# Nanobody design against the histidine kinase WspE

The target is WspE, a chemotaxis-family sensor histidine kinase and response regulator from the Parcubacteria group, possibly represented here by a single domain.

Target sequence: MNTKKGLVFFMEDDGVIRKKYTEFLEKNGFVVKESCNGKEGCCCLKAAQKSTVFPEVIIMDLIMPKMDAIDVLERIKKHEGCNKIPVIVMSESESREDRMQILSMGADEFLLKSELTPEILMDAIKKVTTSVVE

Starting nanobody, numbered sequentially along the chain: QVQLVETGGGLVQPGGSLRLSCTASGFKGWIGNMTWYRQAPGKQRELVAVIGARKHRDNYTDSVRGRFTISRDNTKNMVYLQMNSLKPEDTAVYYCNVKGPDSWGQGTQVTVSS

Co-folded model of the target and the binder:
Amino acid sequence: MNTKKGLVFFMEDDGVIRKKYTEFLEKNGFVVKESCNGKEGCCCLKAAQKSTVFPEVIIMDLIMPKMDAIDVLERIKKHEGCNKIPVIVMSESESREDRMQILSMGADEFLLKSELTPEILMDAIKKVTTSVVE
Amino acid sequence: QVQLVETGGGLVQPGGSLRLSCTASGFKGWIGNMTWYRQAPGKQRELVAVIGARKHRDNYTDSVRGRFTISRDNTKNMVYLQMNSLKPEDTAVYYCNVKGPDSWGQGTQVTVSS
């Protein structure tokens, strides 16, 4: 039987990192919609809103060209169709203040990019997609 | 319209404890992450603690880490802040907030003085 896991939105401006994790996720059965920046990511979210085909998880950089994670989170969390989608934010920064801010904006997980591996990303996805509080 | 009501504040001596409560009403469906902020006189409102909706992951600003504990009861749509080992610098109006609606309650005053 088909072992597909679902749709992932992945917003990452570094082409090397984006290709690496997109290929990993696809190898593990996900369908990945990748974006180079927050503005492209928001366009994909608007398209998902129209089609009512939403990702199981959104993964994005904290800092991106054109539109950063804070801006994207605000749009995600204001829309009834999108506000339940788990969000993982990746950051170059080890700042606890950034972690607190992103979590207060509604993100579900914060990962440090310098320590990121395919295994760490998969574990984070499992954590946020299998944990339903309500 | 979403409403947030904070209670549990009061006057307490240094070293004492208080437990703040926040009731969120007017929600239909998903209640995401919940946050406590505080605002001392003449200062900007600052983050204190956040608790996630999934697996109740909590995080704290450095000045309260180890002394404050945030928790939530999803069956009652409530969030709590247990405040131990209180210090005069913890004196502030405490506000809860739910990311999604951009509104604030009246807050609850916490005063720590000898």
């Amino acid at each position: 039987m088909n072992t597909k896991k679902g749709l992932v939105f992945f917003m990452e401006d570094d082409g090397v990192i984006r290709k690496k994790y997109t290929e990993f996720l696809e190898k593990n059965g996900f369908v990945v919609k990748e974006s180079c920046n927050g503005k492209e990511g928001c366009c994909c979210l608007k398209a998902a809103q129209k089609s009512t085909v939403f990702p199981e998880v959104i993964i994005m950089d904290l800092i991106m060209p054109k539109m950063d994670a804070i801006d994207v989170l605000e749009r995600i969390k204001k829309h009834e169709g999108c506000n339940k989608i788990p969000v993982i934010v990746m950051s170059e920064s080890e700042s606890r203040e950034d972690r607190m801010q992103i979590l207060s904006m509604g993100a579900d997980e914060f990962l440090l990019k310098s320590e990121l591996t395919p295994e760490i990303l998969m574990d984070a996805i499992k954590k946020v997609t299998t944990s339903v509080v309500e | 319209q979403v409403q947030l009501v904070e209670t549990g504040g009061g006057l307490v001596q240094p070293g004492g404890s208080l437990r703040l409560s926040c009731t969120a009403s007017g929600f239909k469906g998903w209640i995401g992450n919940m946050t406590w902020y505080r605002q001392a006189p003449g200062k900007q409102r600052e983050l204190v603690a956040v608790i996630g909706a999934r697996k109740h992951r909590d995080n704290y600003t450095d000045s309260v880490r180890g002394r404050f504990t945030i928790s939530r009861d999803n069956t009652k749509n409530m969030v709590y802040l247990q405040m131990n080992s209180l210090k005069p610098e913890d004196t502030a109006v405490y506000y809860c907030n739910v990311k999604g609606p951009d509104s604030w309650g009246q807050g609850t005053q916490v005063t720590v003085s000898s």

All structures and binding effects described here were computed, not measured.

1. The first candidate carried K99N in the binder's CDR3, where Lys99 had rested against target Met105. Predicted binding was greatly improved, and this became the best design so far. Asn99 lay against target Lys77, while binder Gly100 gained a backbone hydrogen bond with target Ser104 and binder Asp102 packed against target Lys78. Removing a long, positive side chain probably let the loop settle beside the two target lysines.

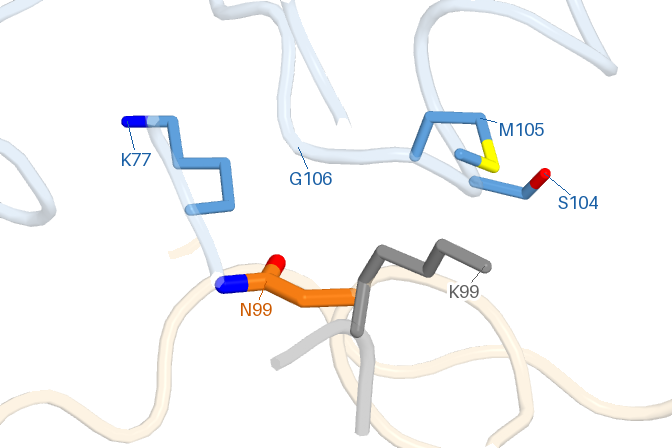
K99N is shown with target Lys77, Ser104, Met105 and Gly106, with the old side chain gray, the new one orange and target residues blue. Throughout, dashed lines are the polar contacts of just the one model drawn; the text follows the consensus of the predictions, so the two can differ.

2. A53R replaced a CDR2 alanine that only grazed target Val132, Val133 and Glu134. The candidate came out far behind in the prediction. Arg53 found no lasting partner, and neighboring Arg54 lost its contact with target Pro86. Two adjacent arginines may have crowded or repelled each other.

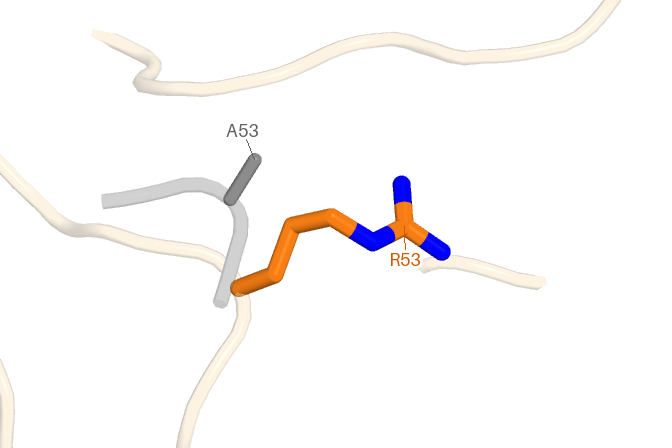
A53R is shown, with no target residue near enough to draw.

3. N99A trimmed the CDR3 asparagine that lay against target Lys77. Predicted binding was essentially unchanged, and Asn99 was kept. Ala99 touched target Met105, and the binder's Gly100 and Asp102 contacts disappeared, while its Trp30 gained a hydrogen bond to the backbone of target Asn83. The earlier gain thus seemed to owe more to removing lysine than to adding asparagine.

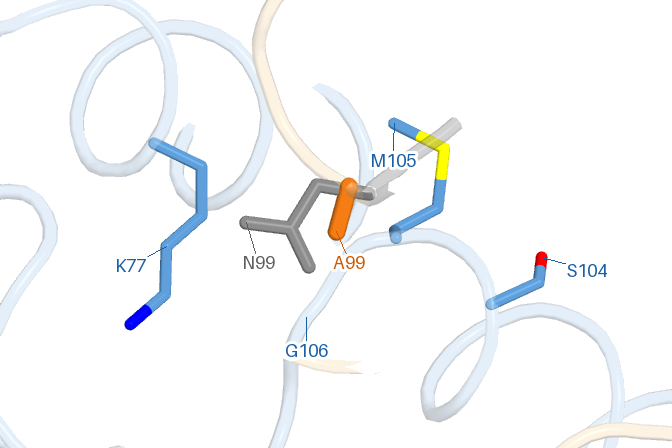
N99A is shown with target Lys77, Ser104, Met105 and Gly106.

4. R54L changed a well-connected CDR2 residue. Arg54 formed a salt bridge with target Asp108, hydrogen-bonded to the Lys84 backbone and touched Pro86, Ser131 and Val133. The change was predicted to destabilize the complex severely, and no reliable binding pose emerged. Leucine can make neither polar interaction, which probably left the loop without its anchor.

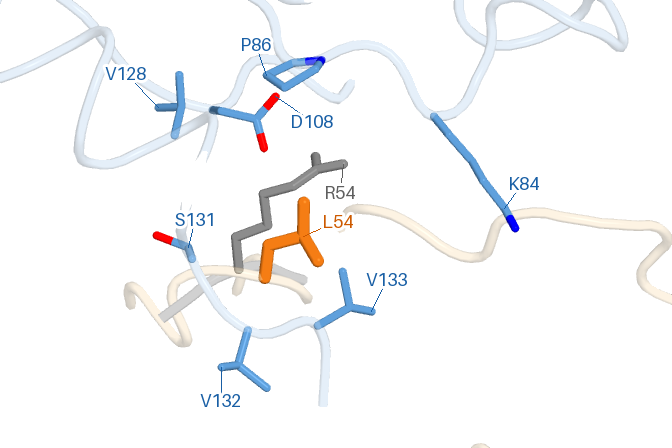
R54L is overlaid on the earlier pose, with target residues including Lys84, Pro86 and Asp108.

5. V50P/N99L/D102Q altered three contacts. CDR2 Val50 sat against target Met100 and Leu103, Asn99 touched target Lys77, and CDR3 Asp102 formed a salt bridge with target Lys78. Predicted binding was sharply reduced. The binder could not be placed with confidence. Proline may have distorted its strand and glutamine gave up a charge pair, but their effects could not be separated from that of Leu99.

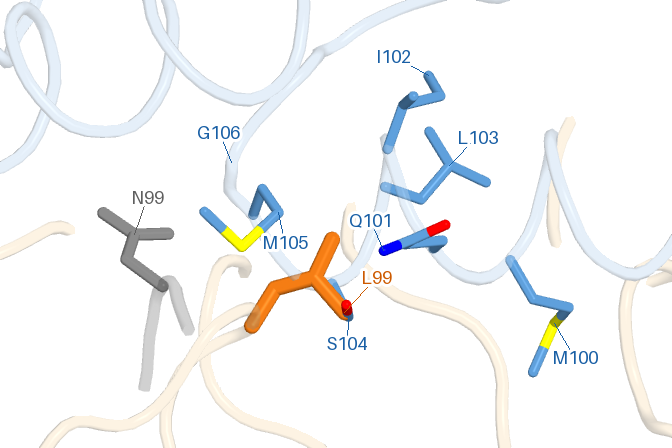
N99L is overlaid on the earlier pose, with target residues Met100 through Gly106.

6. R54Y put an aromatic ring in place of the arginine that held target Asp108 and the Lys84 backbone. This was expected to hurt badly, and the pose was again uncertain. Like leucine, tyrosine lacks the positive charge that this site appeared to need.

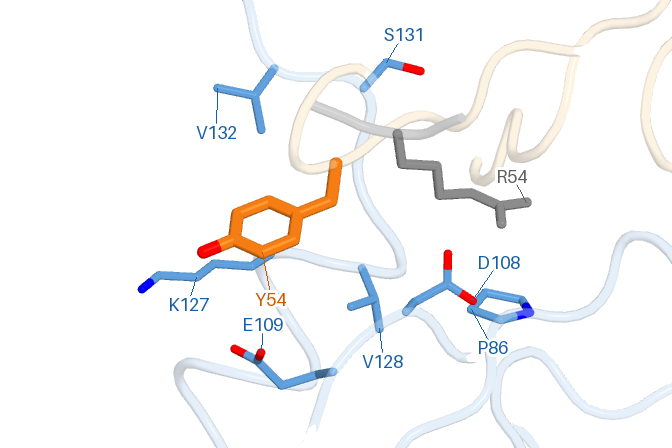
R54Y is shown with target residues including Pro86, Asp108 and Val128.

7. I31D/A53R/R54L combined a change at CDR1 Ile31, which had no stable contact, with changes at lightly touching Ala53 and at Arg54, the partner of target Asp108. The candidate came out ahead in the prediction and became the best design so far. Arg53 took over the Asp108 salt bridge and the Lys84 backbone hydrogen bond, despite lying near positive target Lys77. Leu54 packed against target Asp108, Val128 and Ser131. Asp31 paired with target Lys84, while binder Trp30 lost its packing there and on Asn83. The two CDR2 changes had each hurt alone, so they probably compensated for each other by moving the arginine one position along. The contribution of Asp31 was not isolated.

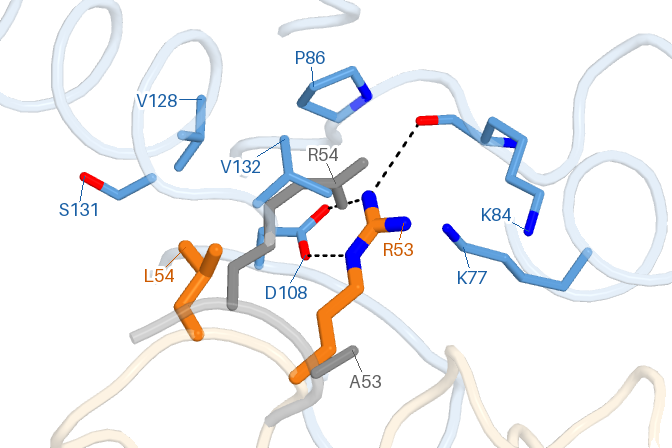
A53R/R54L is shown with target residues including Lys77, Lys84, Asp108 and Val128.

8. H56G/D58E/G100N changed two CDR2 residues with no persistent contacts, along with CDR3 Gly100, whose backbone hydrogen-bonded to target Ser104. Predicted binding fell steeply. None of the new residues engaged the target, the Ser104 bond was gone, and binder Arg53 lost its bond to target Lys84. The change at Gly100 was the likeliest cause, though this candidate alone could not establish that.

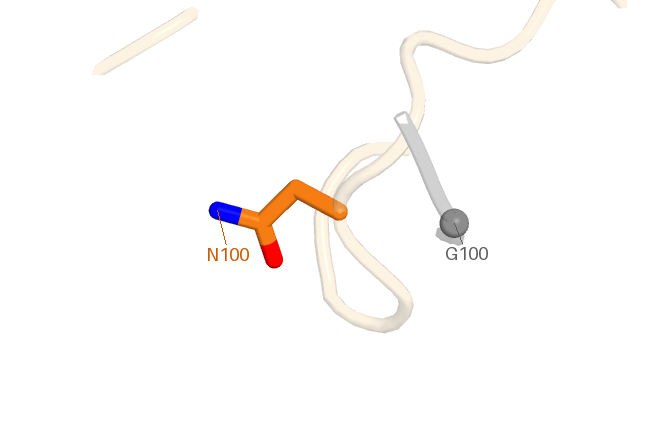
G100N is shown with the old binder overlaid on the new pose and no target residue in drawing range.

9. N33Y/L54W/R57N replaced three interface residues. CDR1 Asn33 hydrogen-bonded to the backbone of target Leu103 and Ala107, Leu54 lay against target Val128 and its neighbors, and CDR2 Arg57 paired with target Glu109. The combination was predicted to be strongly destabilizing and gave no dependable pose. Added bulk and lost polar contacts were both plausible causes.

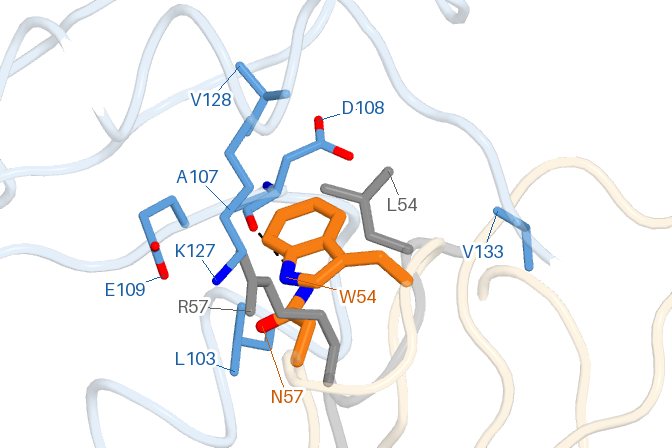
L54W/R57N is shown with target residues including Asp108, Glu109, Lys127 and Val128.

10. R53D/L54Y/G100R changed the arginine paired with target Asp108, the leucine against target Val128 and the glycine bonded to target Ser104. The candidate finished far behind in the prediction, with no convincing pose. Asp53 would be expected to repel Asp108, although the two bulkier residues may also have contributed.

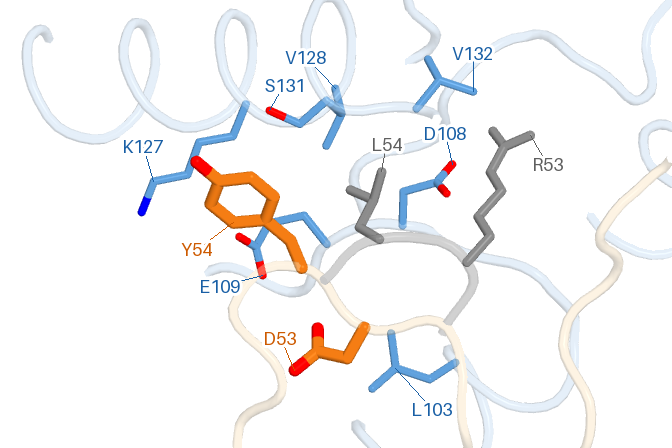
R53D/L54Y is overlaid on the earlier pose, with target residues including Asp108, Glu109 and Val128.

11. G100N alone added a side chain where the binder's backbone met target Ser104. Predicted binding was greatly reduced. Asn100 made no stable contact, and binder Arg57 lost its salt bridge with target Glu109. Glycine probably allowed a close approach or backbone shape that asparagine could not match, which would be enough to explain candidate 8.

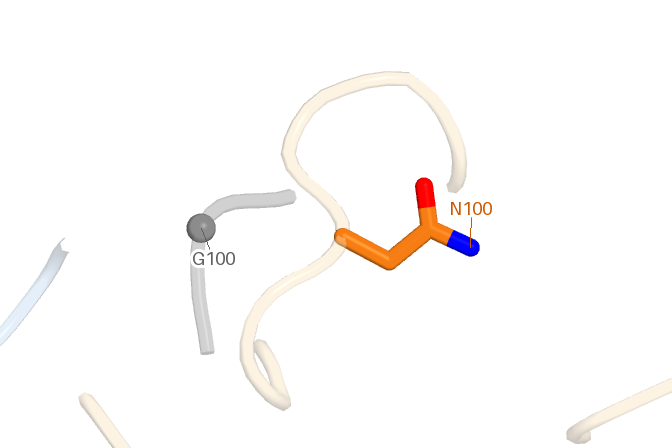
G100N is shown with the old binder placed on the new pose, without any target residue close enough to include.

12. M34T/N99G/P101S changed Asn99, which touched target Lys77, plus CDR1 Met34 and CDR3 Pro101, neither of which had a lasting contact. Together they were expected to hurt considerably. Gly99 only skimmed the target, and Thr34 and Ser101 did not engage it. The contacts explained little, but CDR3 may have become too flexible, or the binder's core less well packed without Met34.

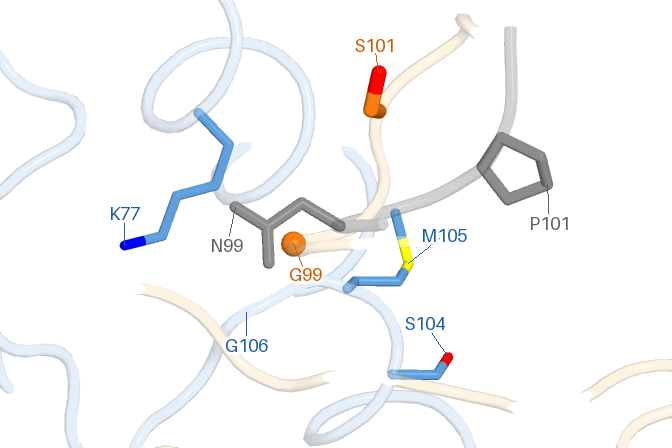
N99G/P101S is shown with target Lys77, Ser104, Met105 and Gly106.

13. R53I substituted a branched hydrophobic residue for the arginine bound to target Asp108 and the Lys84 backbone. The prediction put it far behind. Ile53 found no steady partner, binder Leu54 lost target Ser131, and framework Asn74 lost a hydrogen bond to the backbone of target Glu134. As in candidates 4 and 6, the loop seemed to depend on having an arginine for Asp108.

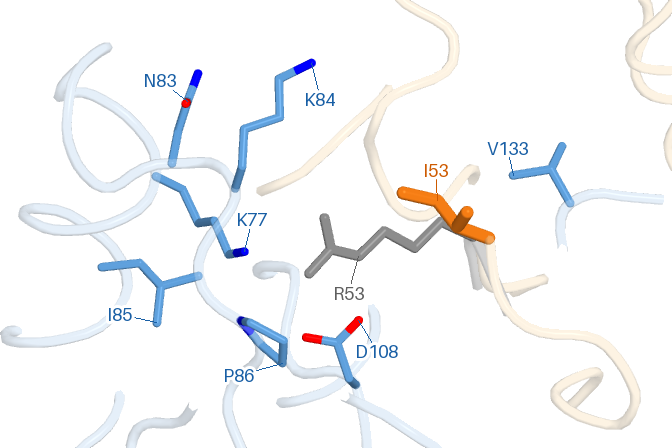
R53I is shown with target residues including Lys84, Pro86 and Asp108.

14. K28R/N99R/D102N changed CDR1 Lys28, which had no regular contact, and the CDR3 residues facing target Lys77 and Lys78. Predicted binding dropped heavily, and no trustworthy pose was found. Adding a positive charge and removing a negative one beside two lysines was probably unfavorable, although no change was tested alone.

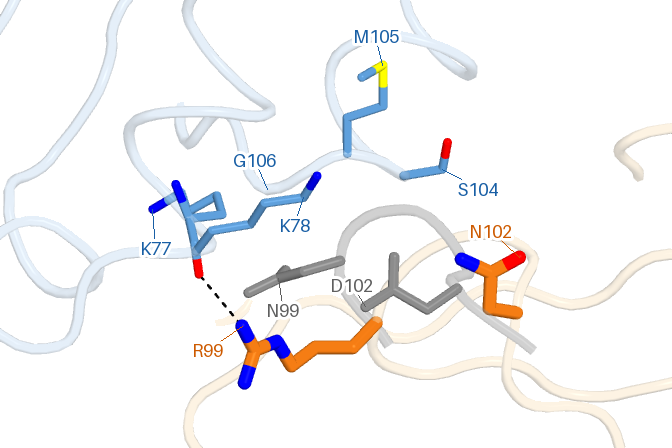
N99R/D102N is shown with target residues including Lys77, Lys78 and Met105.

15. R53Y/K55E/D102Y replaced the partners of target Asp108 and Lys78, along with CDR2 Lys55, which by then had no stable contact. The candidate came out behind in the prediction. The pose shifted, Tyr53 and Glu55 made no lasting contacts, and Tyr102 lay against Lys78 without a charge to pair with it. Losing two salt bridges was the likely cost.

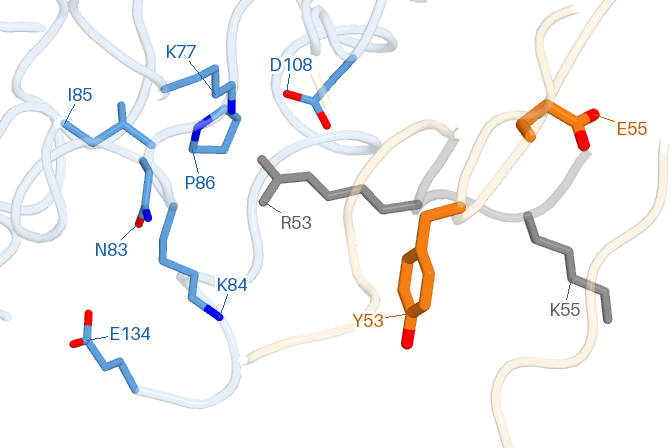
R53Y/K55E is shown with target residues including Lys77, Lys84, Asp108 and Glu134.

16. H56G removed a CDR2 side chain that had no persistent contact with the target. Predicted binding stayed about the same, and His56 was kept. Gly56 brushed target Glu134, and binder Arg53 and Arg72 also gained contacts there, without evident benefit. The histidine appeared dispensable.

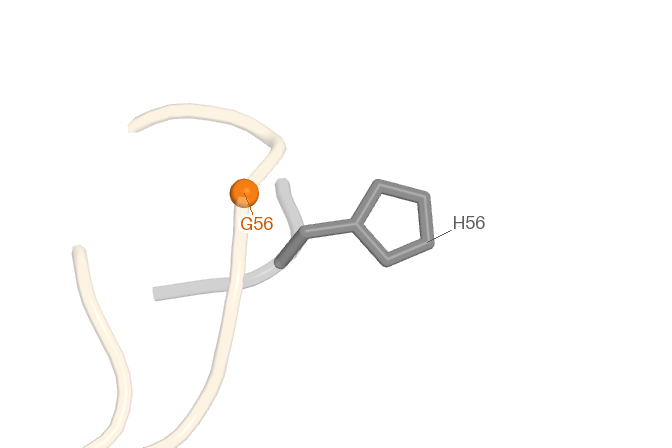
H56G is shown, with no target residue close enough to appear.

The best design overall was candidate 7, which carried I31D/A53R/R54L/K99N. It came out far ahead of the starting nanobody in the prediction, with a moderately confident modelled interface.

Final sequence: QVQLVETGGGLVQPGGSLRLSCTASGFKGWDGNMTWYRQAPGKQRELVAVIGRLKHRDNYTDSVRGRFTISRDNTKNMVYLQMNSLKPEDTAVYYCNVNGPDSWGQGTQVTVSS

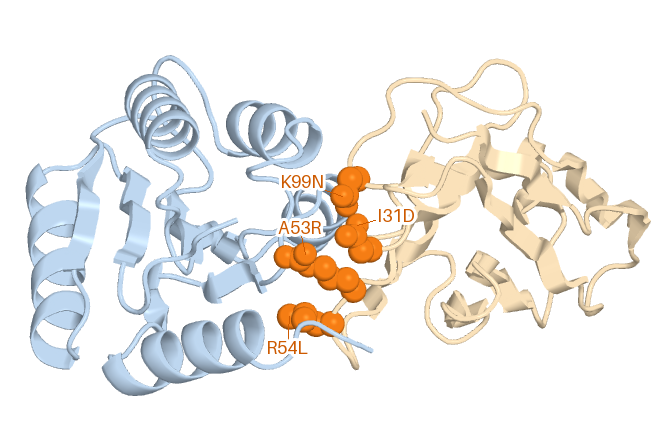
The final complex is shown with the target pale blue, the binder pale orange and the side chains that differ from the start as orange spheres.

For this target, the predictions favored a single CDR2 arginine reaching target Asp108 and the Lys84 backbone. The best arrangement put it at binder position 53, with leucine at 54 against target Val128 and Asp31 paired with target Lys84. In CDR3 they favored a small, neutral side chain at 99, either asparagine or alanine, and glycine at 100 beside target Ser104.

Other contacts in the favored design were never tested by single changes. Binder Asn33 bonded to the target backbone at Leu103 and Ala107, and hydrophobic Leu47 and Val50 covered target Met100 and Leu103. Binder Arg57, Asp62 and Asp102 paired with target Glu109, Arg96 and Lys78, respectively.

The predictions argued against having arginines at both 53 and 54, or at neither, and against asparagine at 100 or a long positive side chain at 99. Every candidate with an aromatic residue at 53 or 54 also fell behind, though mostly alongside other changes.